Mutating a minibinder against a Plasmodium protein kinase

The target is a non-specific serine/threonine protein kinase from Plasmodium, or possibly one domain of it.

Target sequence: MSNIDTLINESFSAVDKNADGFISSIELVYALRCIGISPDSEYIYSEEYKVYSITEYSKIAKKHLGNSTPKEKVIESLKVLDKKDTGKLSVDILVFLVRTMSDILVEGDYQEFKKYIDPKNEEFISIPELADKILS

Starting binder sequence: SSLRERVLDALEALLNGDPNVKVEDLIKLADEIIEEIEEARRRGSKEWFKVILLPIAFGVQIVYAIKKGYIPYDPEYSSMILIIAEYLNN

Structure prediction before any mutation:
């Protein structure tokens, strides 16, 4: 468990008075302040009855703290290409995007790249797997 | 910090709408990525495969930030960024 995960869990537990695993918008503001975040006004004006799980709070806290892992950063960026939310990207689309840099690369380079990201010719690559290849 | 680290920081800043992000810095970073791809290709190592993926992630994140209104469009963005914008609109 990372230091940031510890801070998140402790601050959430501190405001989760009912110990039911959910906190209100008001408690969210207090939890964020406990770990040094000054939440912006959108959380103050959110719906009165909205509740947040530890997972939702963790996302909000990590976003404000800038402590996403490199893999998480890359995954979130690549999801923008995944219009149907399948968790995978077309290899042909990726090769097409790379071809837009044609002034730098030649046809052999594109074929080597395609083989690198899709050695089994499956025509799709999962977003987590592509993130691993970017970061390796 | 390394180019990779600077790109990862930029991805996060763009995702979150960081007001300190400047378009001129994004264009400069894009130019540095292109230079790194060319250098890696000249070396003939497997590293250029990894470097070539950075422009995709970076370009996608710039288009996202433009659509969210965090940064303005600028015609000096690379052709790859413009192509990604067309793909995402269709």
């Amino acid at each position: 468990m990372s230091n940031i995960d510890t801070l998140i869990n402790e601050s959430f537990s501190a405001v989760d008075k009912n110990a039911d695993g959910f906190i209100s918008s008001i408690e969210l503001v207090y939890a964020l302040r406990c770990i040094g975040i000054s939440p912006d006004s959108e959380y103050i004006y959110s719906e009165e009855y909205k509740v947040y799980s530890i997972t939702e709070y963790s996302k909000i806290a990590k976003k404000h703290l800038g402590n996403s892992t490199p893999k998480e950063k890359v995954i979130e960026s690549l999801k923008v290409l995944d219009k149907k939310d399948t968790g995978k990207l077309s290899v042909d689309i990726l090769v097409f995007l790379v071809r837009t840099m044609s002034d730098i690369l030649v046809e052999g380079d594109y074929q080597e790249f395609k083989k690198y990201i899709d050695p089994k010719n499956e025509e799709f690559i999962s977003i987590p797997e592509l993130a691993d290849k970017i970061l390796s | 910090s390394s180019l990779r680290e600077r790109v990862l920081d930029a991805l996060e800043a763009l995702l979150n709408g960081d007001p300190n992000v400047k378009v001129e810095d994004l264009i400069k970073l894009a130019d540095e990525i292109i230079e790194e791809i060319e250098e890696a290709r000249r070396r003939g190592s497997k590293e250029w495969f990894k470097v070539i993926l950075l422009p995709i992630a970076f370009g996608v994140q710039i288009v996202y930030a433009i659509k969210k209104g965090y940064i303005p469009y600028d015609p000096e963005y690379s052709s790859m960024i413009l192509i990604i914008a067309e793909y995402l609109n269709n």

Every structure and binding outcome here is a computed prediction, and nothing has been measured in an experiment.

The first step combines E12R, E38W and K50V. In the starting binder, E12 forms a salt bridge with target K73, E38 rests against target I104, and K50 hydrogen-bonds to target S136. Do these mutations weaken predicted binding? Yes, they do, and the start remains the working design. The variant cannot be placed reliably on the target, so its contacts are unknown. Reversing a charge beside K73 or losing the hydrogen bonds could contribute, but no single mutation can be blamed.

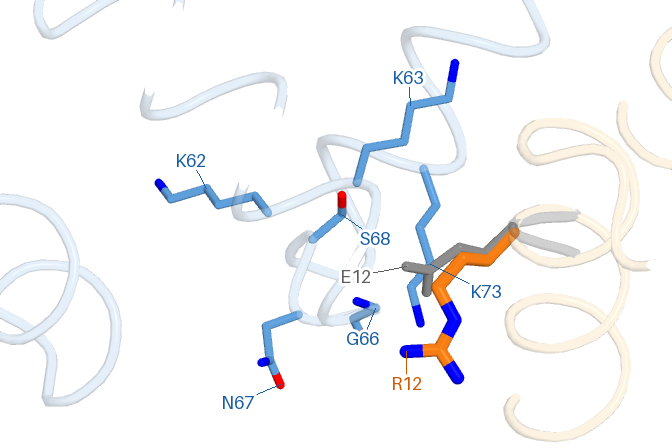
E12R laid onto the earlier pose near target S68 and K73, with the old side chain gray, the new one orange and target residues blue. Throughout, dashed lines are the polar contacts of just the one model drawn; the text goes by what most predictions agree on, which may be fewer bonds.

K50R alone replaces the lysine that hydrogen-bonds to target S136. Which is predicted to bind more tightly, this variant or the working design? Neither; they look equivalent, and K50 stays. The arginine only grazes target Y116, K133 and S136, while binder I56 gains contact with target M101. The lysine's hydrogen bonds therefore seem dispensable, at least when the positive charge remains.

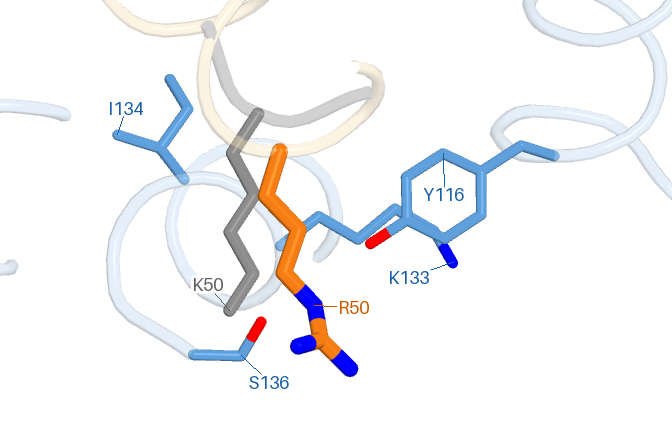
K50R with target Y116, K133, I134 and S136.

R4E reverses the charge of a first-helix residue that touches target L135 and hydrogen-bonds to the backbone of target I134. True or false: this favors predicted binding. False; binding looks unaffected, and R4 stays. The glutamate loses the hydrogen bond and hardly reaches L135, which suggests that these contacts contribute little.

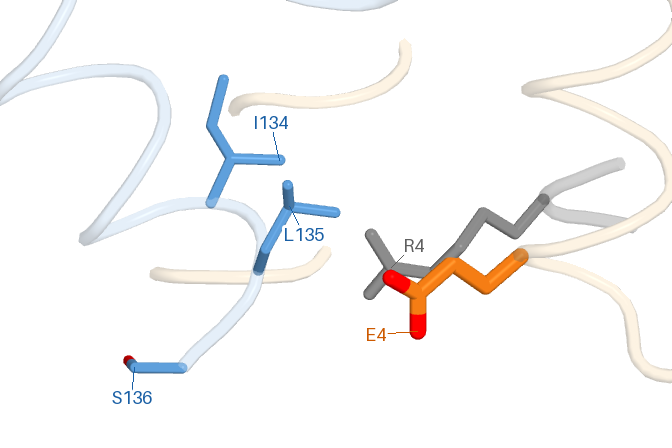
R4E with target I134, L135 and S136.

M80Y puts an aromatic ring in the binder's fourth helix, where methionine lies against target M101. Does it weaken binding? No, it is predicted to strengthen it, and M80Y joins the working design. The tyrosine meets both T100 and M101 of the target. Binder L53 also reaches target I117 and binder I56 reaches M101, although binder K50 loses a hydrogen bond to target S136. The broad ring probably covers this patch more fully.

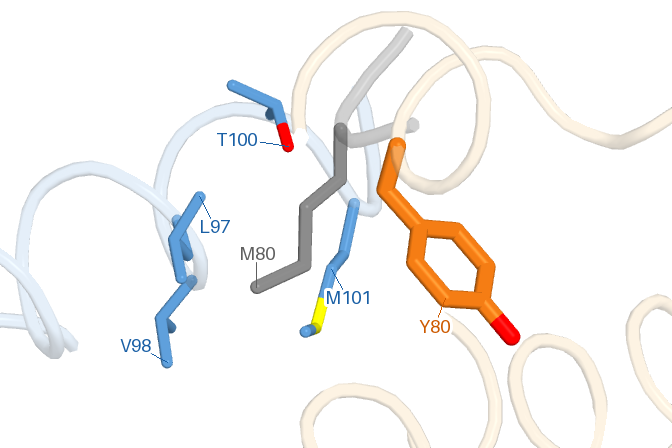
M80Y with target L97, V98, T100 and M101.

K68H changes a third-helix lysine that has no lasting contact with the target. Compared with the working design, which is expected to bind more tightly? The working design is, so K68 stays. The histidine makes no lasting contact either, and the only gain is between binder L15 and target K73. The contacts do not explain this result.

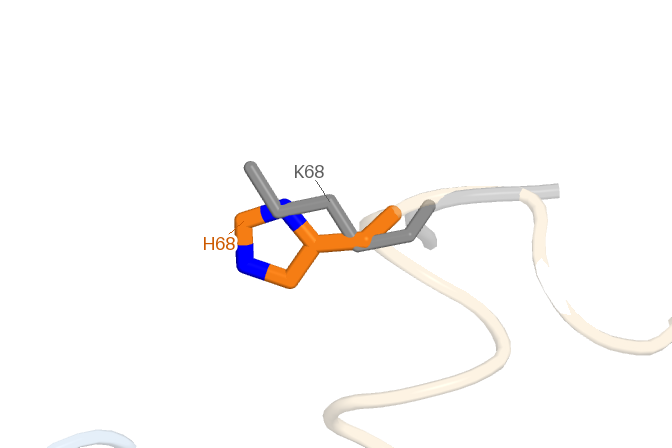
K68H with the old binder laid onto the new pose and no target residue near enough to draw.

Y64R replaces a third-helix tyrosine that leans on target V80. True or false: the prediction favors this mutation. False; binding comes out about the same, and Y64 stays. The arginine gives up the V80 contact and sits near target K63, another positive charge. Both changes look unhelpful, so the position appears fairly tolerant, though a new contact between binder L15 and target K73 may offset them.

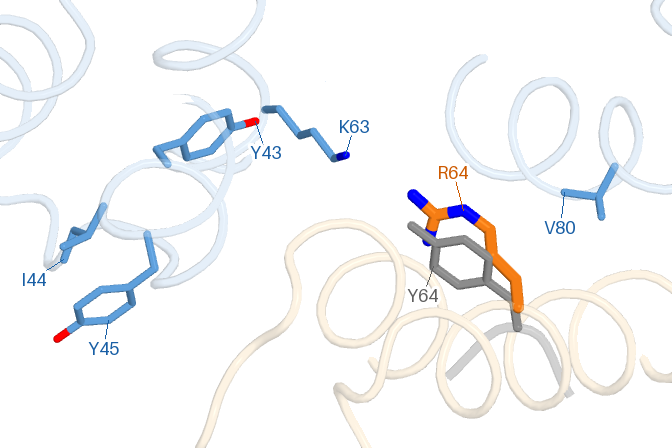
Y64R with target Y43, I44, Y45, K63 and V80.

L15R changes a first-helix leucine that, in the working design, only brushes target E76. Does it weaken predicted binding? No, it strengthens it, and L15R is carried forward. The arginine settles against E76. Binder L11 gains contact with target S77 and binder K50 with target Y116, while binder R4 loses its hydrogen bond to target I134 and binder L53 leaves target I117. A long, positive side chain plausibly suits the acidic E76, although no salt bridge is seen.

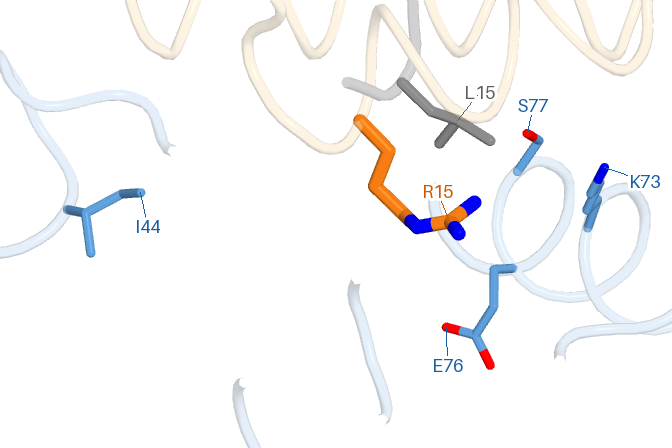
L15R with target I44, K73, E76 and S77.

P19Q alters a binder loop proline that makes no consistent contact with the target. Which binds more tightly in the prediction, the variant or the working design? Neither stands out, and P19 stays. The glutamine also finds no steady partner, and binder K50 slips away from target Y116. This loop position seems to matter little to the interface.

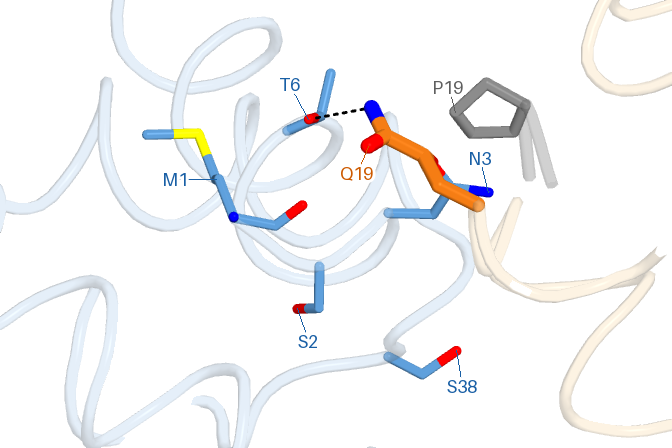
P19Q with target M1, S2, N3, T6 and S38.

This step combines R4Y, L11V and V60Y. Binder R4 touches target L135 and hydrogen-bonds to its backbone, L11 meets target V74 and S77, and V60 sits against target V80 and L81. True or false: together they favor binding. False; predicted binding is far worse, and none is kept. No dependable bound arrangement emerges. A tyrosine at position 60 may be too large for the space beside V80 and L81, but its effect cannot be separated from those of the other mutations.

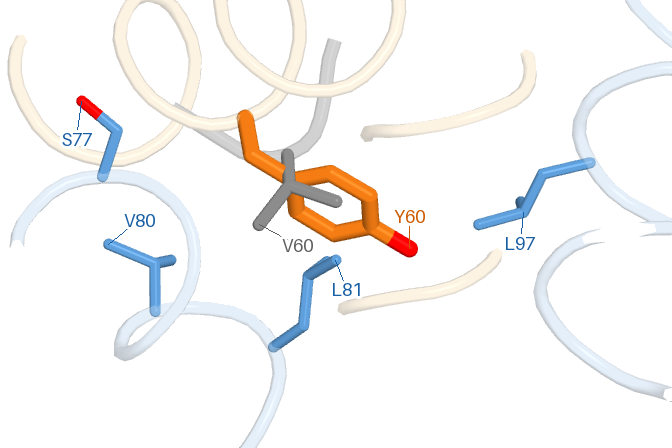
V60Y with target S77, V80, L81 and L97.

Q61Y replaces a third-helix glutamine that touches target S77 and hydrogen-bonds to it. Does it weaken predicted binding? Yes, by a large margin, so Q61 stays. The variant's position on the target is too uncertain to assign contacts. A likely explanation is that a rigid, bulky ring cannot fit where the glutamine does or reproduce its hydrogen bond.

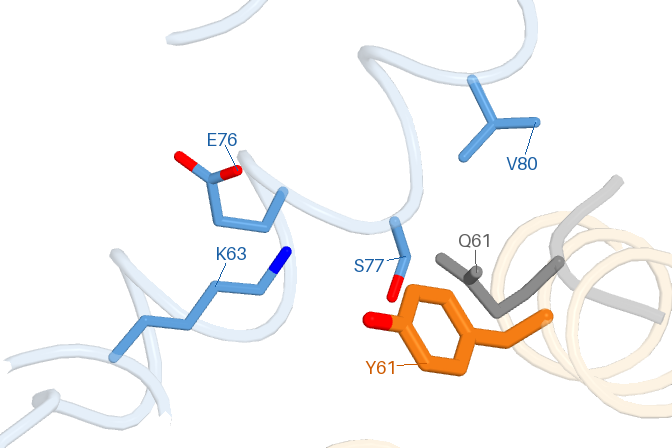
Q61Y with target K63, E76, S77 and V80.

R15V puts a short, branched side chain in place of the arginine lying against target E76. Which is modelled to bind more tightly, the variant or the working design? The working design, which keeps R15. Valine has no stable contact with the target. Binder L11 also loses target V74 and S77, and binder K50 loses target Y116. Since arginine outranks both leucine and valine, reach, positive charge or both probably matter here.

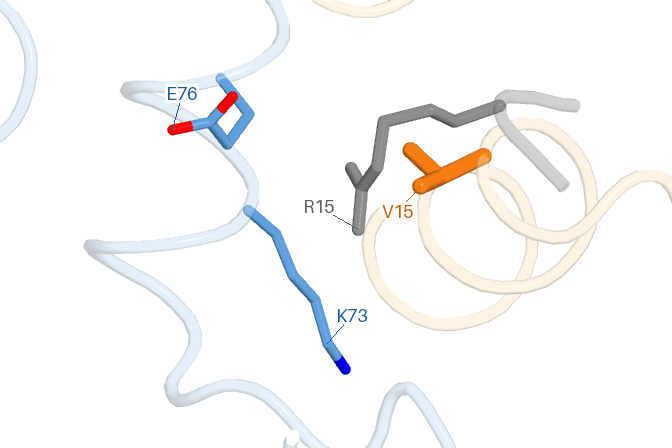
R15V with target K73 and E76.

I52A trims a third-helix isoleucine that contacts target V98 and F113. True or false: this favors predicted binding. True, and I52A enters the working design. Alanine still touches V98, and binder W48 now meets F113. Binder L53 regains target I117 and binder K46 forms a salt bridge with target E112, while binder K50 leaves target Y116 and binder Y87 loses its backbone hydrogen bond to target K83. The smaller residue may let its neighbors sit closer to this hydrophobic surface.

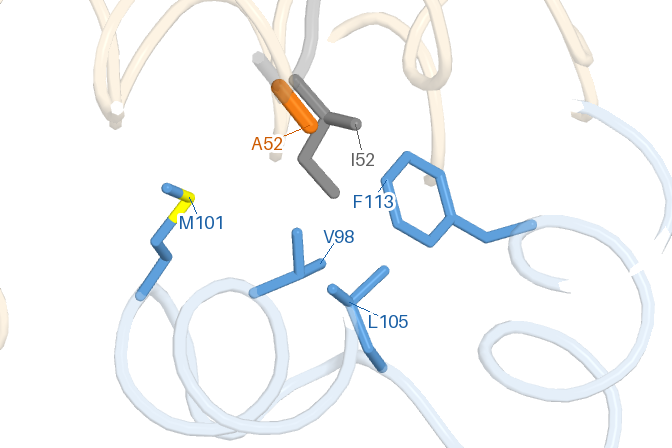
I52A with target V98, M101, L105 and F113.

E12D shortens the acidic side chain that forms a salt bridge with target K73. Does it weaken binding? No, predicted binding looks unaffected, and E12 stays. Aspartate keeps both the contact and the salt bridge, as might be expected when the charge is preserved. Elsewhere, binder Y87 gains contact with target K83 and binder I56 loses target L97.

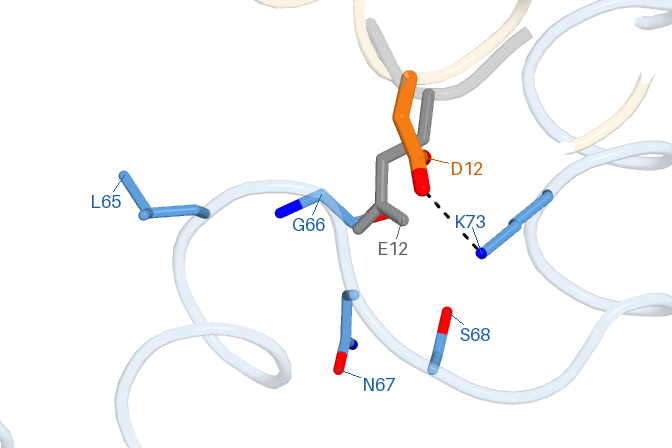
E12D with target G66, N67, S68 and K73.

V60A shrinks the third-helix valine that sits against target V80 and L81. Of the variant and the working design, which has the tighter predicted binding? The variant, so V60A is kept. Alanine touches the same residues. Binder Y87 comes against target K83 and recovers its backbone hydrogen bond there, while binder Y80 loses target T100. Space at position 60 seems limited, which would also fit the poor showing of the combination containing V60Y.

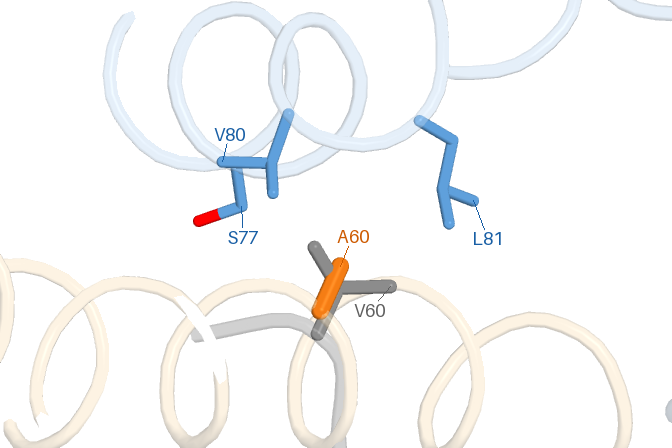
V60A with target S77, V80 and L81.

R4E returns on the current working design, where R4 touches target L135 and hydrogen-bonds to the backbones of target L135 and S136. True or false: in this setting it favors binding. False; the prediction is again about level, and R4 stays. Glutamate merely skims target I134 and L135. The repeated result suggests that hydrogen bonds from this position to the end of the target chain add little.

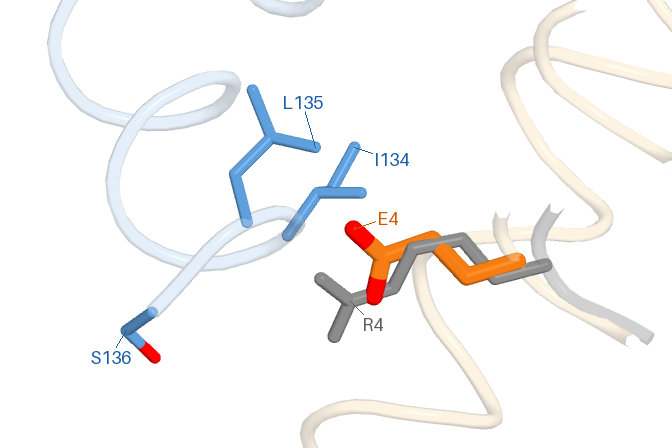
R4E beside target I134, L135 and S136.

E12S, L54V and P55G come together in this step. Binder E12 has its salt bridge with target K73, L54 scarcely reaches target I134, and P55 rests on target M101. Do they weaken predicted binding? No, they strengthen it, and all three are carried forward. V54 now sits against I134, while S12 and G55 only graze K73 and M101, respectively. Binder I37 reaches M101 and binder K50 hydrogen-bonds to target S136, but binder L8, R41 and I56 lose target L135, I104 and M101, respectively. Removing a proline may let the third helix settle differently, though no one mutation can take the credit.

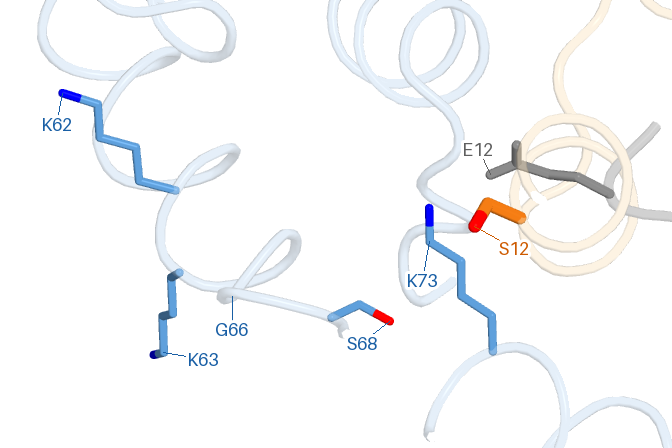
E12S with target K62, K63, G66, S68 and K73.

S12D puts a negative charge back where serine lightly touches target K73. Which is predicted to bind more tightly, this variant or the working design? Neither; they look equivalent, and S12 stays. Aspartate restores the salt bridge with K73, while binder R42 loses contact with target I104. The bridge appears to bring little net benefit, perhaps because pairing the charges costs them favorable contact with water.

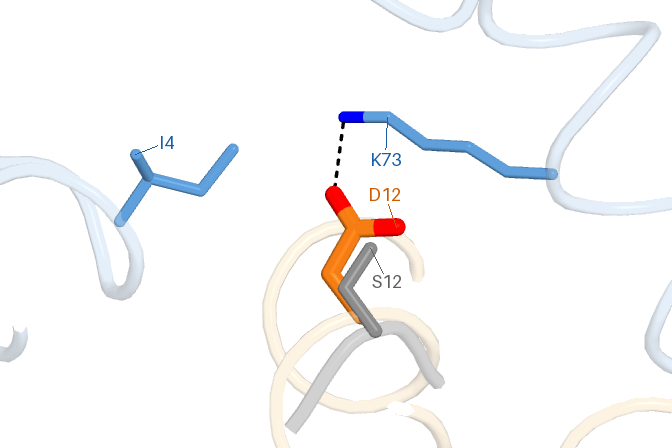
S12D with target I4 and K73.

The best design of the series carries E12S, L15R, I52A, L54V, P55G, V60A and M80Y. It is predicted to bind far better than the start, and its interface is modelled with confidence.

Final binder sequence: SSLRERVLDALSALRNGDPNVKVEDLIKLADEIIEEIEEARRRGSKEWFKVALVGIAFGAQIVYAIKKGYIPYDPEYSSYILIIAEYLNN

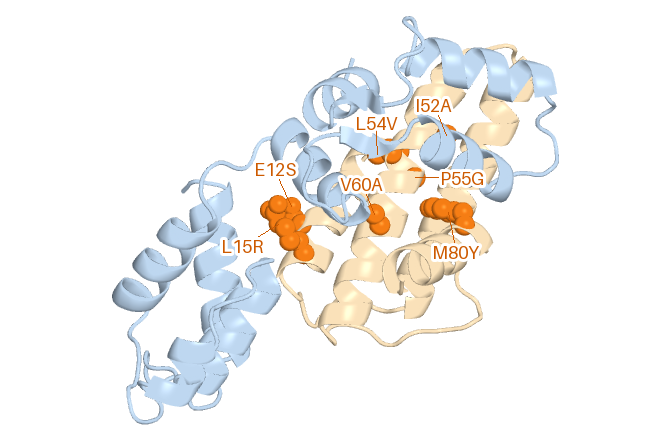
The whole final complex, with the target pale blue, the binder pale orange and the side chains that differ from the start as orange spheres.

The predictions favor a binder whose third helix lays a closely fitting hydrophobic face on the target. Binder W48, F49 and L53 gather around target F113, and binder I56 meets target L94 and L97. From the fourth helix, I83, I84, Y87 and L88 extend the contact over target V80, K83, I93, F96 and L97, while binder R41 and K46 pair with target D109 and E112. None of these binder positions is mutated here, so their importance is inferred from contacts alone.

Among the positions changed singly, the predictions favor small alanines at 52 and 60, facing target V98 and target V80 and L81, respectively. They also favor a broad tyrosine at 80 over target T100 and M101, a long, positive arginine at 15 beside target E76, and a hydrogen-bonding glutamine at 61 against target S77. Binder S12, V54 and G55 are supported only as a set. Positions 4, 19, 50 and 64 tolerate the single mutations tried, and a salt bridge from position 12 looks optional.

The predictions disfavor a bulky tyrosine at 61, a short valine at 15 and, for reasons that remain unclear, histidine at 68. They also argue against combining E12R, E38W and K50V, and strongly against combining R4Y, L11V and V60Y.